The target is a putative transcriptional repressor from Vitreoscilla.

Target sequence: MTTAINRAIEIAGSQAKLAKAIGKTKQTVHSYVKGYIQIAPSTALDIENVTGVSAADLVFEPLRKNRK

Starting nanobody, numbered sequentially along the chain: QVQLVESGGGLVQAGGSLRLSCAASGSISSTDPMGWYRQAPGKQRELVATIYNNGLLDYADSVKGRFTISRDNAKNTVYLQMNSLKPEDTAVYYCRHVKDRYGRLLEYWGQGTQVTVSS

Predicted starting complex, target first:
């Protein structure tokens, strides 16, 4: 199963392209992929606005994984 | 499900213009991201232009200022206006439609339309 952030990246074409589209750096998008930082809800809405990937999935998928 | 049909390709002299169309049919949202890719013989397919869900546009550096992507949502059609064409633009141009449906990427491609730019 591909994560929500990786699906958004695939729709945009690359981490750099997604970052440009949402006003963030490539490094920030990489940190989202690695789980080093959480995606803020407002940023998740920006990603949804660009790619159609659910903001709820972007925010909550990593949180659900961490609750075992 | 979704069918994409490109049209508008052809033979044109360097410096000329063409307008490509990509008409979508089937179960498609007018806000799904859509884009144009091209592939020359023996080369990898490359992104040319994208229009995102919110209308944001992005272009490959090699075509910036010469190509314009646009969308007519009423007709479910995406266009690529190609100006100042160069022989290096010669390729088969493909329309791409991609969406995320409940955790699955669904990706659709058209059959392609040939663009040949003669010097």
């Amino acid at each position: 199963m591909t994560t929500a952030i990786n699906r958004a990246i695939e729709i945009a074409g690359s981490q750099a392209k997604l970052a440009k589209a949402i006003g963030k750096t490539k490094q920030t998008v990489h940190s989202y992929v690695k789980g080093y930082i959480q995606i803020a809800p407002s940023t998740a809405l920006d990603i949804e606005n660009v790619t159609g990937v659910s903001a709820a999935d972007l925010v909550f998928e990593p949180l659900r994984k961490n609750r075992k | 499900q979704v069918q994409l049909v490109e049209s508008g390709g052809g033979l044109v002299q360097a410096g000329g213009s063409l307008r490509l169309s990509c008409a979508a049919s089937g179960s498609i949202s007018s806000t799904d991201p859509m884009g144009w890719y091209r592939q020359a013989p023996g080369k990898q397919r490359e992104l040319v232009a994208t229009i995102y869900n919110n209308g944001l546009l992005d272009y490959a550096d090699s075509v910036k200022g010469r190509f314009t992507i646009s969308r007519d949502n009423a007709k479910n059609t995406v266009y690529l206006q190609m100006n100042s064409l160069k022989p290096e633009d010669t390729a088969v141009y493909y329309c791409r439609h991609v969406k995320d449906r409940y955790g699955r990427l669904l990706e659709y491609w058209g059959q392609g339309t040939q663009v040949t730019v003669s010097s």

All structures and mutation outcomes here are computed predictions rather than measurements.

## Mutant 1

Q: What do R96->F and D100->S, both in CDR3, do to the starting nanobody, our first incumbent?

A: They make it a far poorer predicted binder. In the incumbent, D100 forms a salt bridge with target R7 and rests against target V53, while R96 only grazes target E10 and I11. The mutant cannot be placed reliably, so blaming the lost charge pair is an inference.

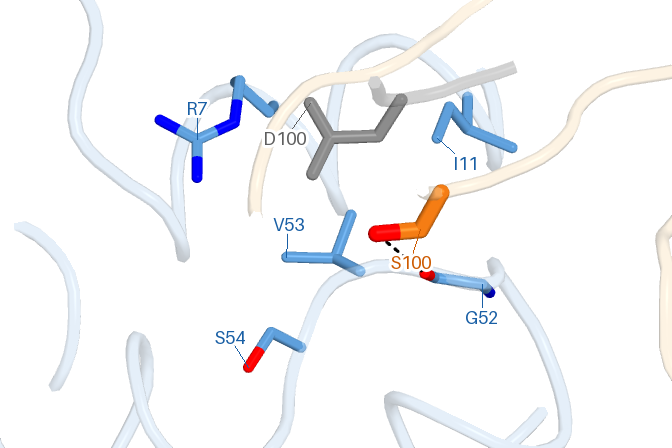
D100->S near target R7 and V53, with the old side chain gray, the new one orange and target residues blue. Here and below, any dashes link polar atoms that lie close in one sampled model; only those that persist from model to model count as bonds in the text.

## Mutant 2

Q: How does Y52->W in CDR2 fare together with L105->H in CDR3?

A: Predicted affinity is much lower, and no dependable complex emerges. Binder Y52 lies against target A12, A21 and V50, and binder L105 against target R7, E10 and I11. Tryptophan may be too bulky for the first patch, or histidine too polar for the second.

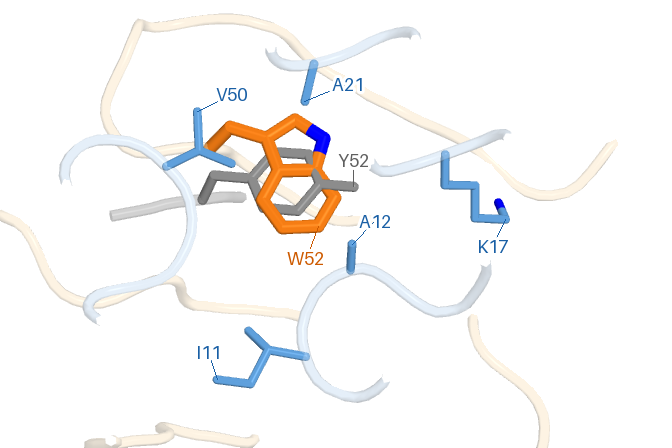
Y52->W beside target A12, A21 and V50.

## Mutant 3

Q: What if D100->G and L105->A shorten two CDR3 side chains?

A: The mutant comes out far behind in the prediction. Its placement is uncertain, but glycine has no acid to offer target R7, and alanine probably cannot cover target R7, E10 and I11 as leucine does.

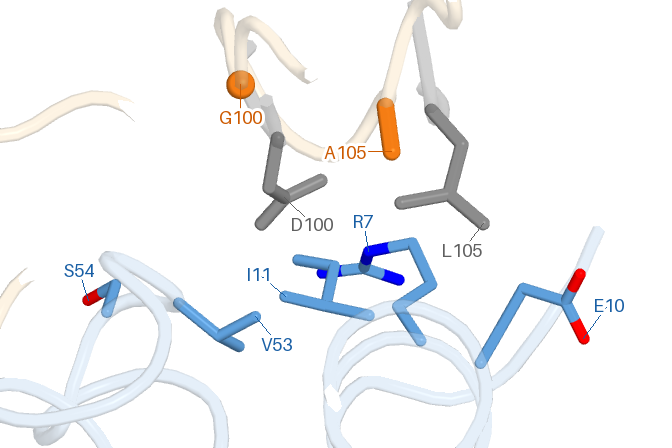
D100->G and L105->A overlaid on the incumbent's pose, near target R7, E10, I11 and V53.

## Mutant 4

Q: What follows from Y52->N with D100->I?

A: The pair is computed to be strongly unfavorable, with no clear binding arrangement. Asparagine lacks the ring that covers target A12, A21 and V50, and isoleucine cannot pair with the charge of target R7. Either loss could be responsible.

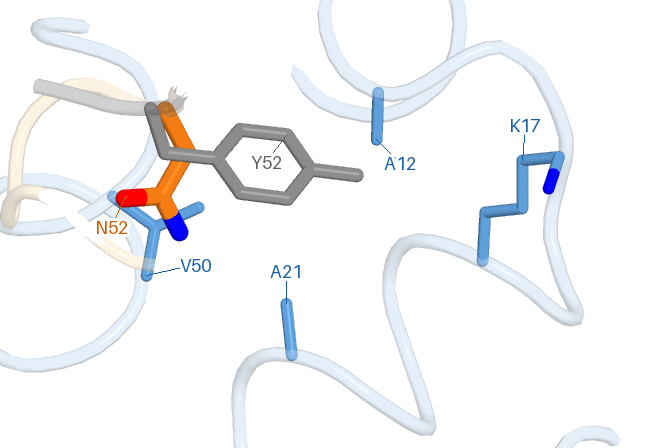
Y52->N overlaid on the incumbent's pose, near target A12, A21 and V50.

## Mutant 5

Q: How do D58->T in CDR2 and D100->E affect the design?

A: Predicted affinity falls sharply, leaving no trustworthy structure. Binder D58 forms salt bridges with target K17 and K20, which neutral threonine cannot do. Glutamate keeps the charge at binder position 100, though its extra length may fit less well beside target R7.

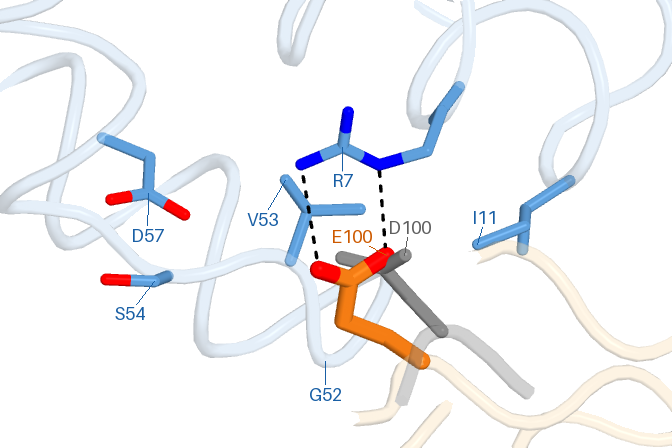
D100->E near target R7, V53 and D57.

## Mutant 6

Q: What happens when G103->E and L105->D add acids to CDR3?

A: The result is a much poorer predicted binder whose contacts are uncertain. In the incumbent, G103 brushes target R7. Acids might suit that arginine, but aspartate at 105 would also put a negative charge near target E10 and give up leucine's nonpolar contact with target I11.

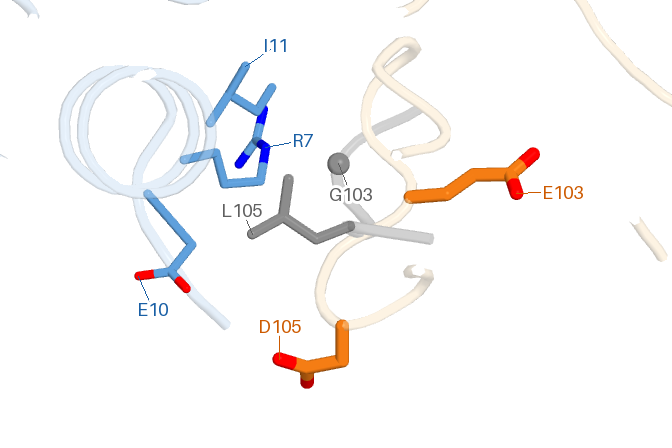
G103->E and L105->D overlaid on the incumbent's pose, near target R7, E10 and I11.

## Mutant 7

Q: How do the uncharged mutations G103->V and L105->S fare?

A: They finish far behind in the prediction, without a settled placement. Serine offers little of leucine's surface to target I11, and valine may restrict a loop shape that glycine allows.

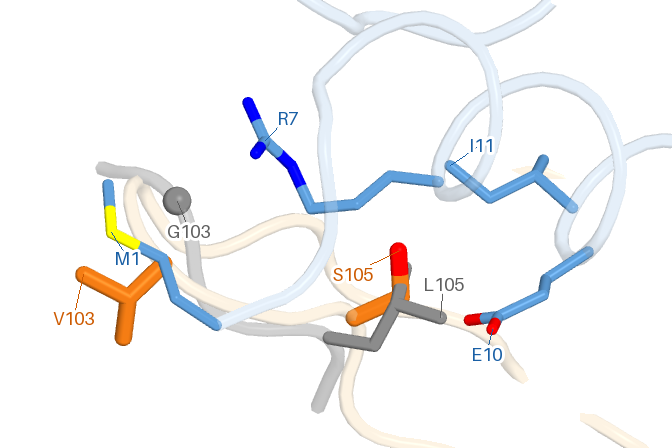
G103->V and L105->S near target R7, E10 and I11.

## Mutant 8

Q: What is the effect of R96->S with L105->F?

A: It is computed to be highly unfavorable, and the new contacts cannot be read with confidence. Phenylalanine stays nonpolar, but its ring may fit target R7, E10 and I11 poorly. Removing the binder's positive R96 near target E10 could also matter.

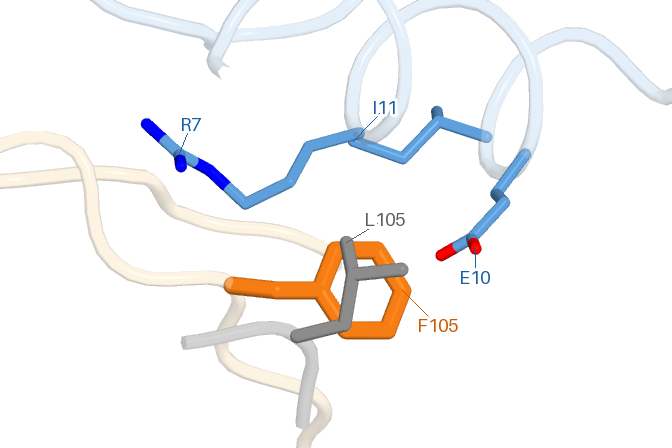
L105->F beside target R7, E10 and I11.

## Mutant 9

Q: What if K99->S and E107->Q remove two CDR3 charges?

A: The mutant comes out ahead in the prediction and becomes the incumbent. Binder E107 sits near target E10, so the neutral amide plausibly relieves repulsion, although it makes no lasting contact itself. Neither lysine nor serine at 99 steadily touches the target. Binder R96 also gains a hydrogen bond to the backbone of target I11. The two mutations' contributions cannot be separated.

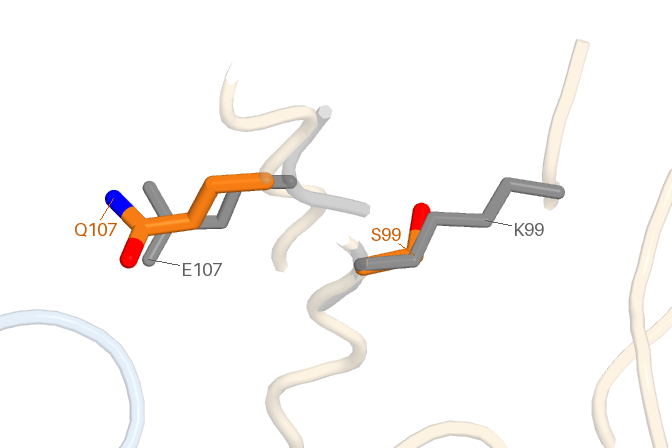
K99->S and E107->Q, with no target residue near enough to draw.

## Mutant 10

Q: How does P33->L in CDR1 combine with N53->E in CDR2?

A: Predicted affinity is far lower, with no reliable docking. Binder P33 touches target I11, while binder N53 lies against target V50 and T51 and shares a backbone hydrogen bond with V50. Leucine may reshape CDR1, or glutamate may be repelled by target E48.

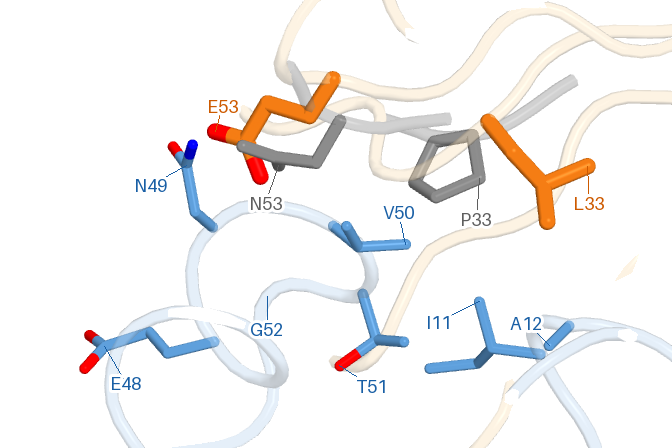
P33->L and N53->E near target I11, E48, V50 and T51.

## Mutant 11

Q: What do R104->A and L105->T do in CDR3?

A: They give a poorer predicted binder. Position 104 only skims target R7 before and after. Binder T105 touches and hydrogen-bonds to target E10 but loses leucine's contacts with target R7 and I11, suggesting that the new bond does not repay the lost packing.

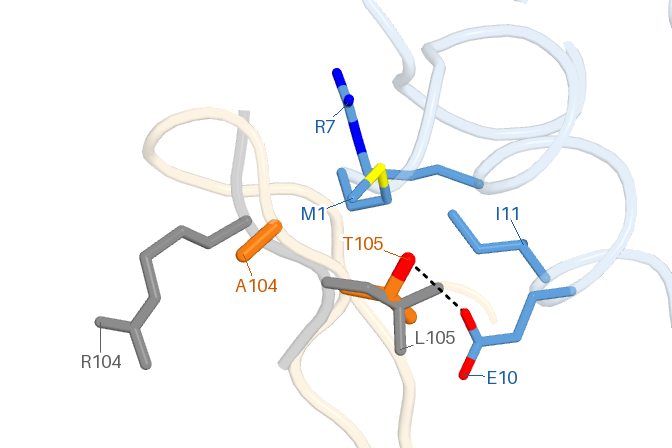
R104->A and L105->T near target R7, E10 and I11.

## Mutant 12

Q: What comes of N53->L and L56->R in CDR2?

A: The mutant trails far behind in the prediction and has no well-defined position on the target. Binder L56 rests on target A21, and arginine there would bring positive charge toward target K17 and K20. Leucine at 53 might also disturb the backbone pairing with target V50.

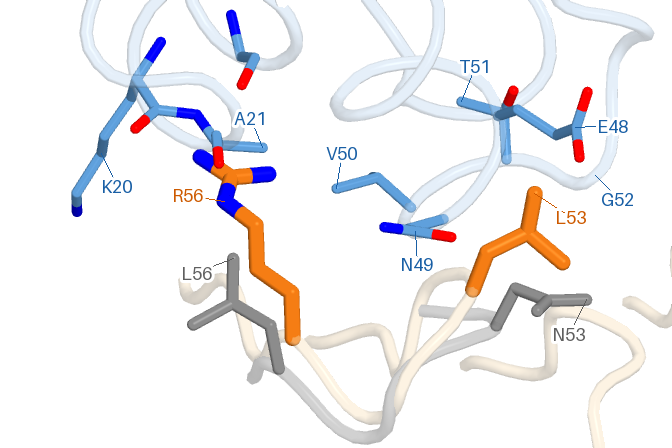
N53->L and L56->R overlaid on the incumbent's pose, near target K17, K20, A21 and V50.

## Mutant 13

Q: How does Y52->F fare alongside V98->L in CDR3?

A: Predicted affinity is about unchanged, so the incumbent stays. Binder F52 still covers target A12, A21 and V50, suggesting that the ring matters more than the hydroxyl, and L98 still meets target I11. Binder P33 gains contact with target T51, while binder R96 loses its hydrogen bonds to the backbone of target E10 and I11.

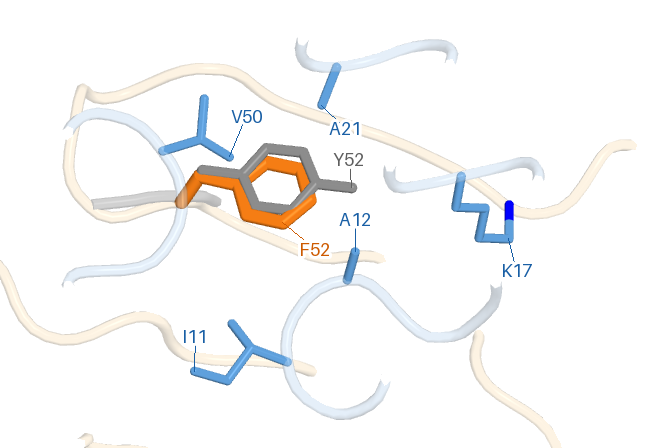
Y52->F beside target A12, A21 and V50.

## Mutant 14

Q: What results from N53->R with V98->I?

A: This is a better predicted binder, and both mutations join the incumbent. Binder R53 keeps the backbone pairing with target V50 and the packing against V50 and T51, and adds a hydrogen bond to the backbone of target E48. The larger I98 reaches target E10 as well as I11. Either added contact, or both, may explain the gain.

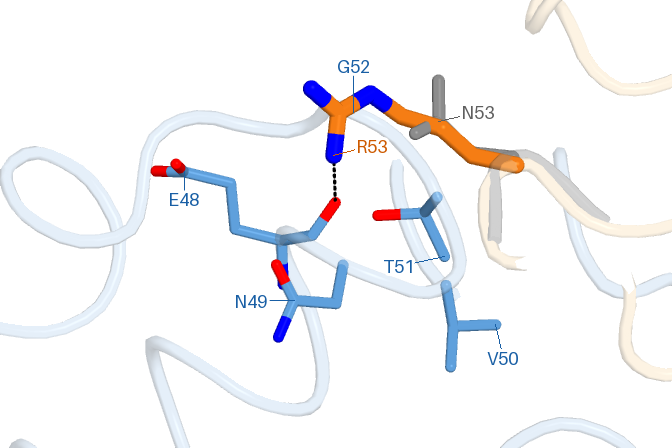
N53->R beside target E48, V50 and T51.

## Mutant 15

Q: What if R53->N is paired with D58->Y?

A: Predicted affinity is much lower. Binder position 53 loses its bond to the target E48 backbone, and Y58 leans on target K17 in place of aspartate's salt bridge with target K20. Binder Y52 gains a hydrogen bond to the target A12 backbone but leaves target A21. The lost salt bridge plausibly contributes, as it may in mutant 5.

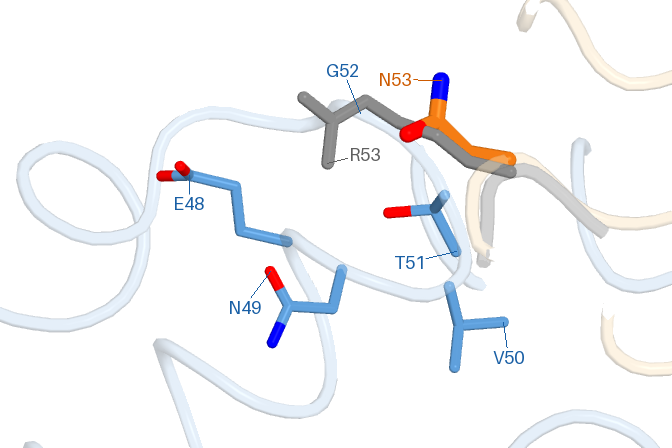
R53->N beside target E48, V50 and T51.

## Mutant 16

Q: How does the incumbent respond to D100->S and G103->T?

A: The pair is computed to be unfavorable. Binder S100 still touches target V53, but offers target R7 a hydrogen bond instead of a salt bridge. The binder backbone at 103 stays bonded to R7, and that of Y102 joins in. These neutral bonds apparently do not replace the charge pair.

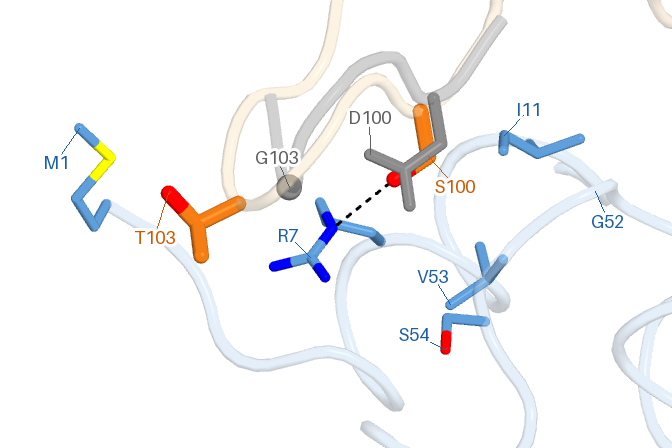
D100->S and G103->T near target R7 and V53.

## Mutant 17

Q: What happens when D100->I and G103->D move the acid along CDR3?

A: The mutant comes out far behind in the prediction. Binder I100 lies against target I11, G52 and V53, but the salt bridge to target R7 is gone, and D103 bonds to R7 only through its backbone. Binder Q107 gains a hydrogen bond to target E10, while binder I98 loses contact with it. The acid's location seems to matter.

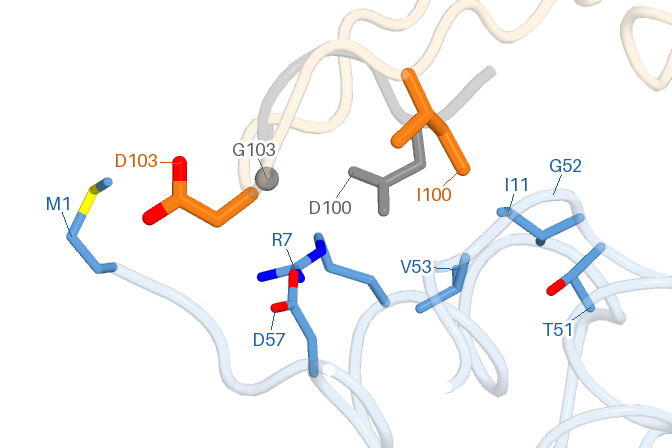
D100->I and G103->D near target R7, I11, G52 and V53.

## What this target wants

The best design is mutant 14, which carries N53->R, V98->I, K99->S and E107->Q. It is a far better predicted binder than the start, with a confidently modelled interface.

Final sequence: QVQLVESGGGLVQAGGSLRLSCAASGSISSTDPMGWYRQAPGKQRELVATIYRNGLLDYADSVKGRFTISRDNAKNTVYLQMNSLKPEDTAVYYCRHISDRYGRLLQYWGQGTQVTVSS

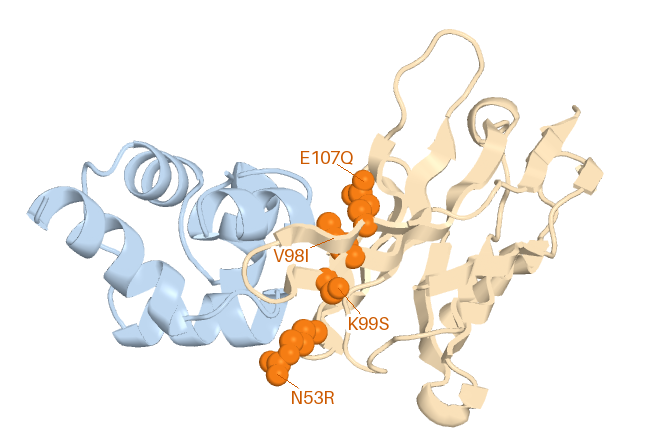
The final complex, with the target pale blue, the binder pale orange and side chains changed from the start as orange spheres.

Since mutations always come in pairs here, preferences at single positions are inferred. In CDR2, the predictions favor a tyrosine or phenylalanine ring at 52 over target A12, A21 and V50, leucine at 56 on target A21, and aspartate at 58 facing target K20. Binder R53 and N54 pair their backbones with target V50 and N49, and the arginine also reaches the backbone of target E48.

Around target I11, they favor nonpolar packing from binder P33, I98 and L105. Charges fare best when complementary, with binder D100 meeting target R7, and binder R96 and a neutral residue at 107 near target E10. The predictions argue against replacing D58, D100 or L105, against tryptophan or asparagine at 52, and against bringing like charges toward target E10, E48, K17 or K20.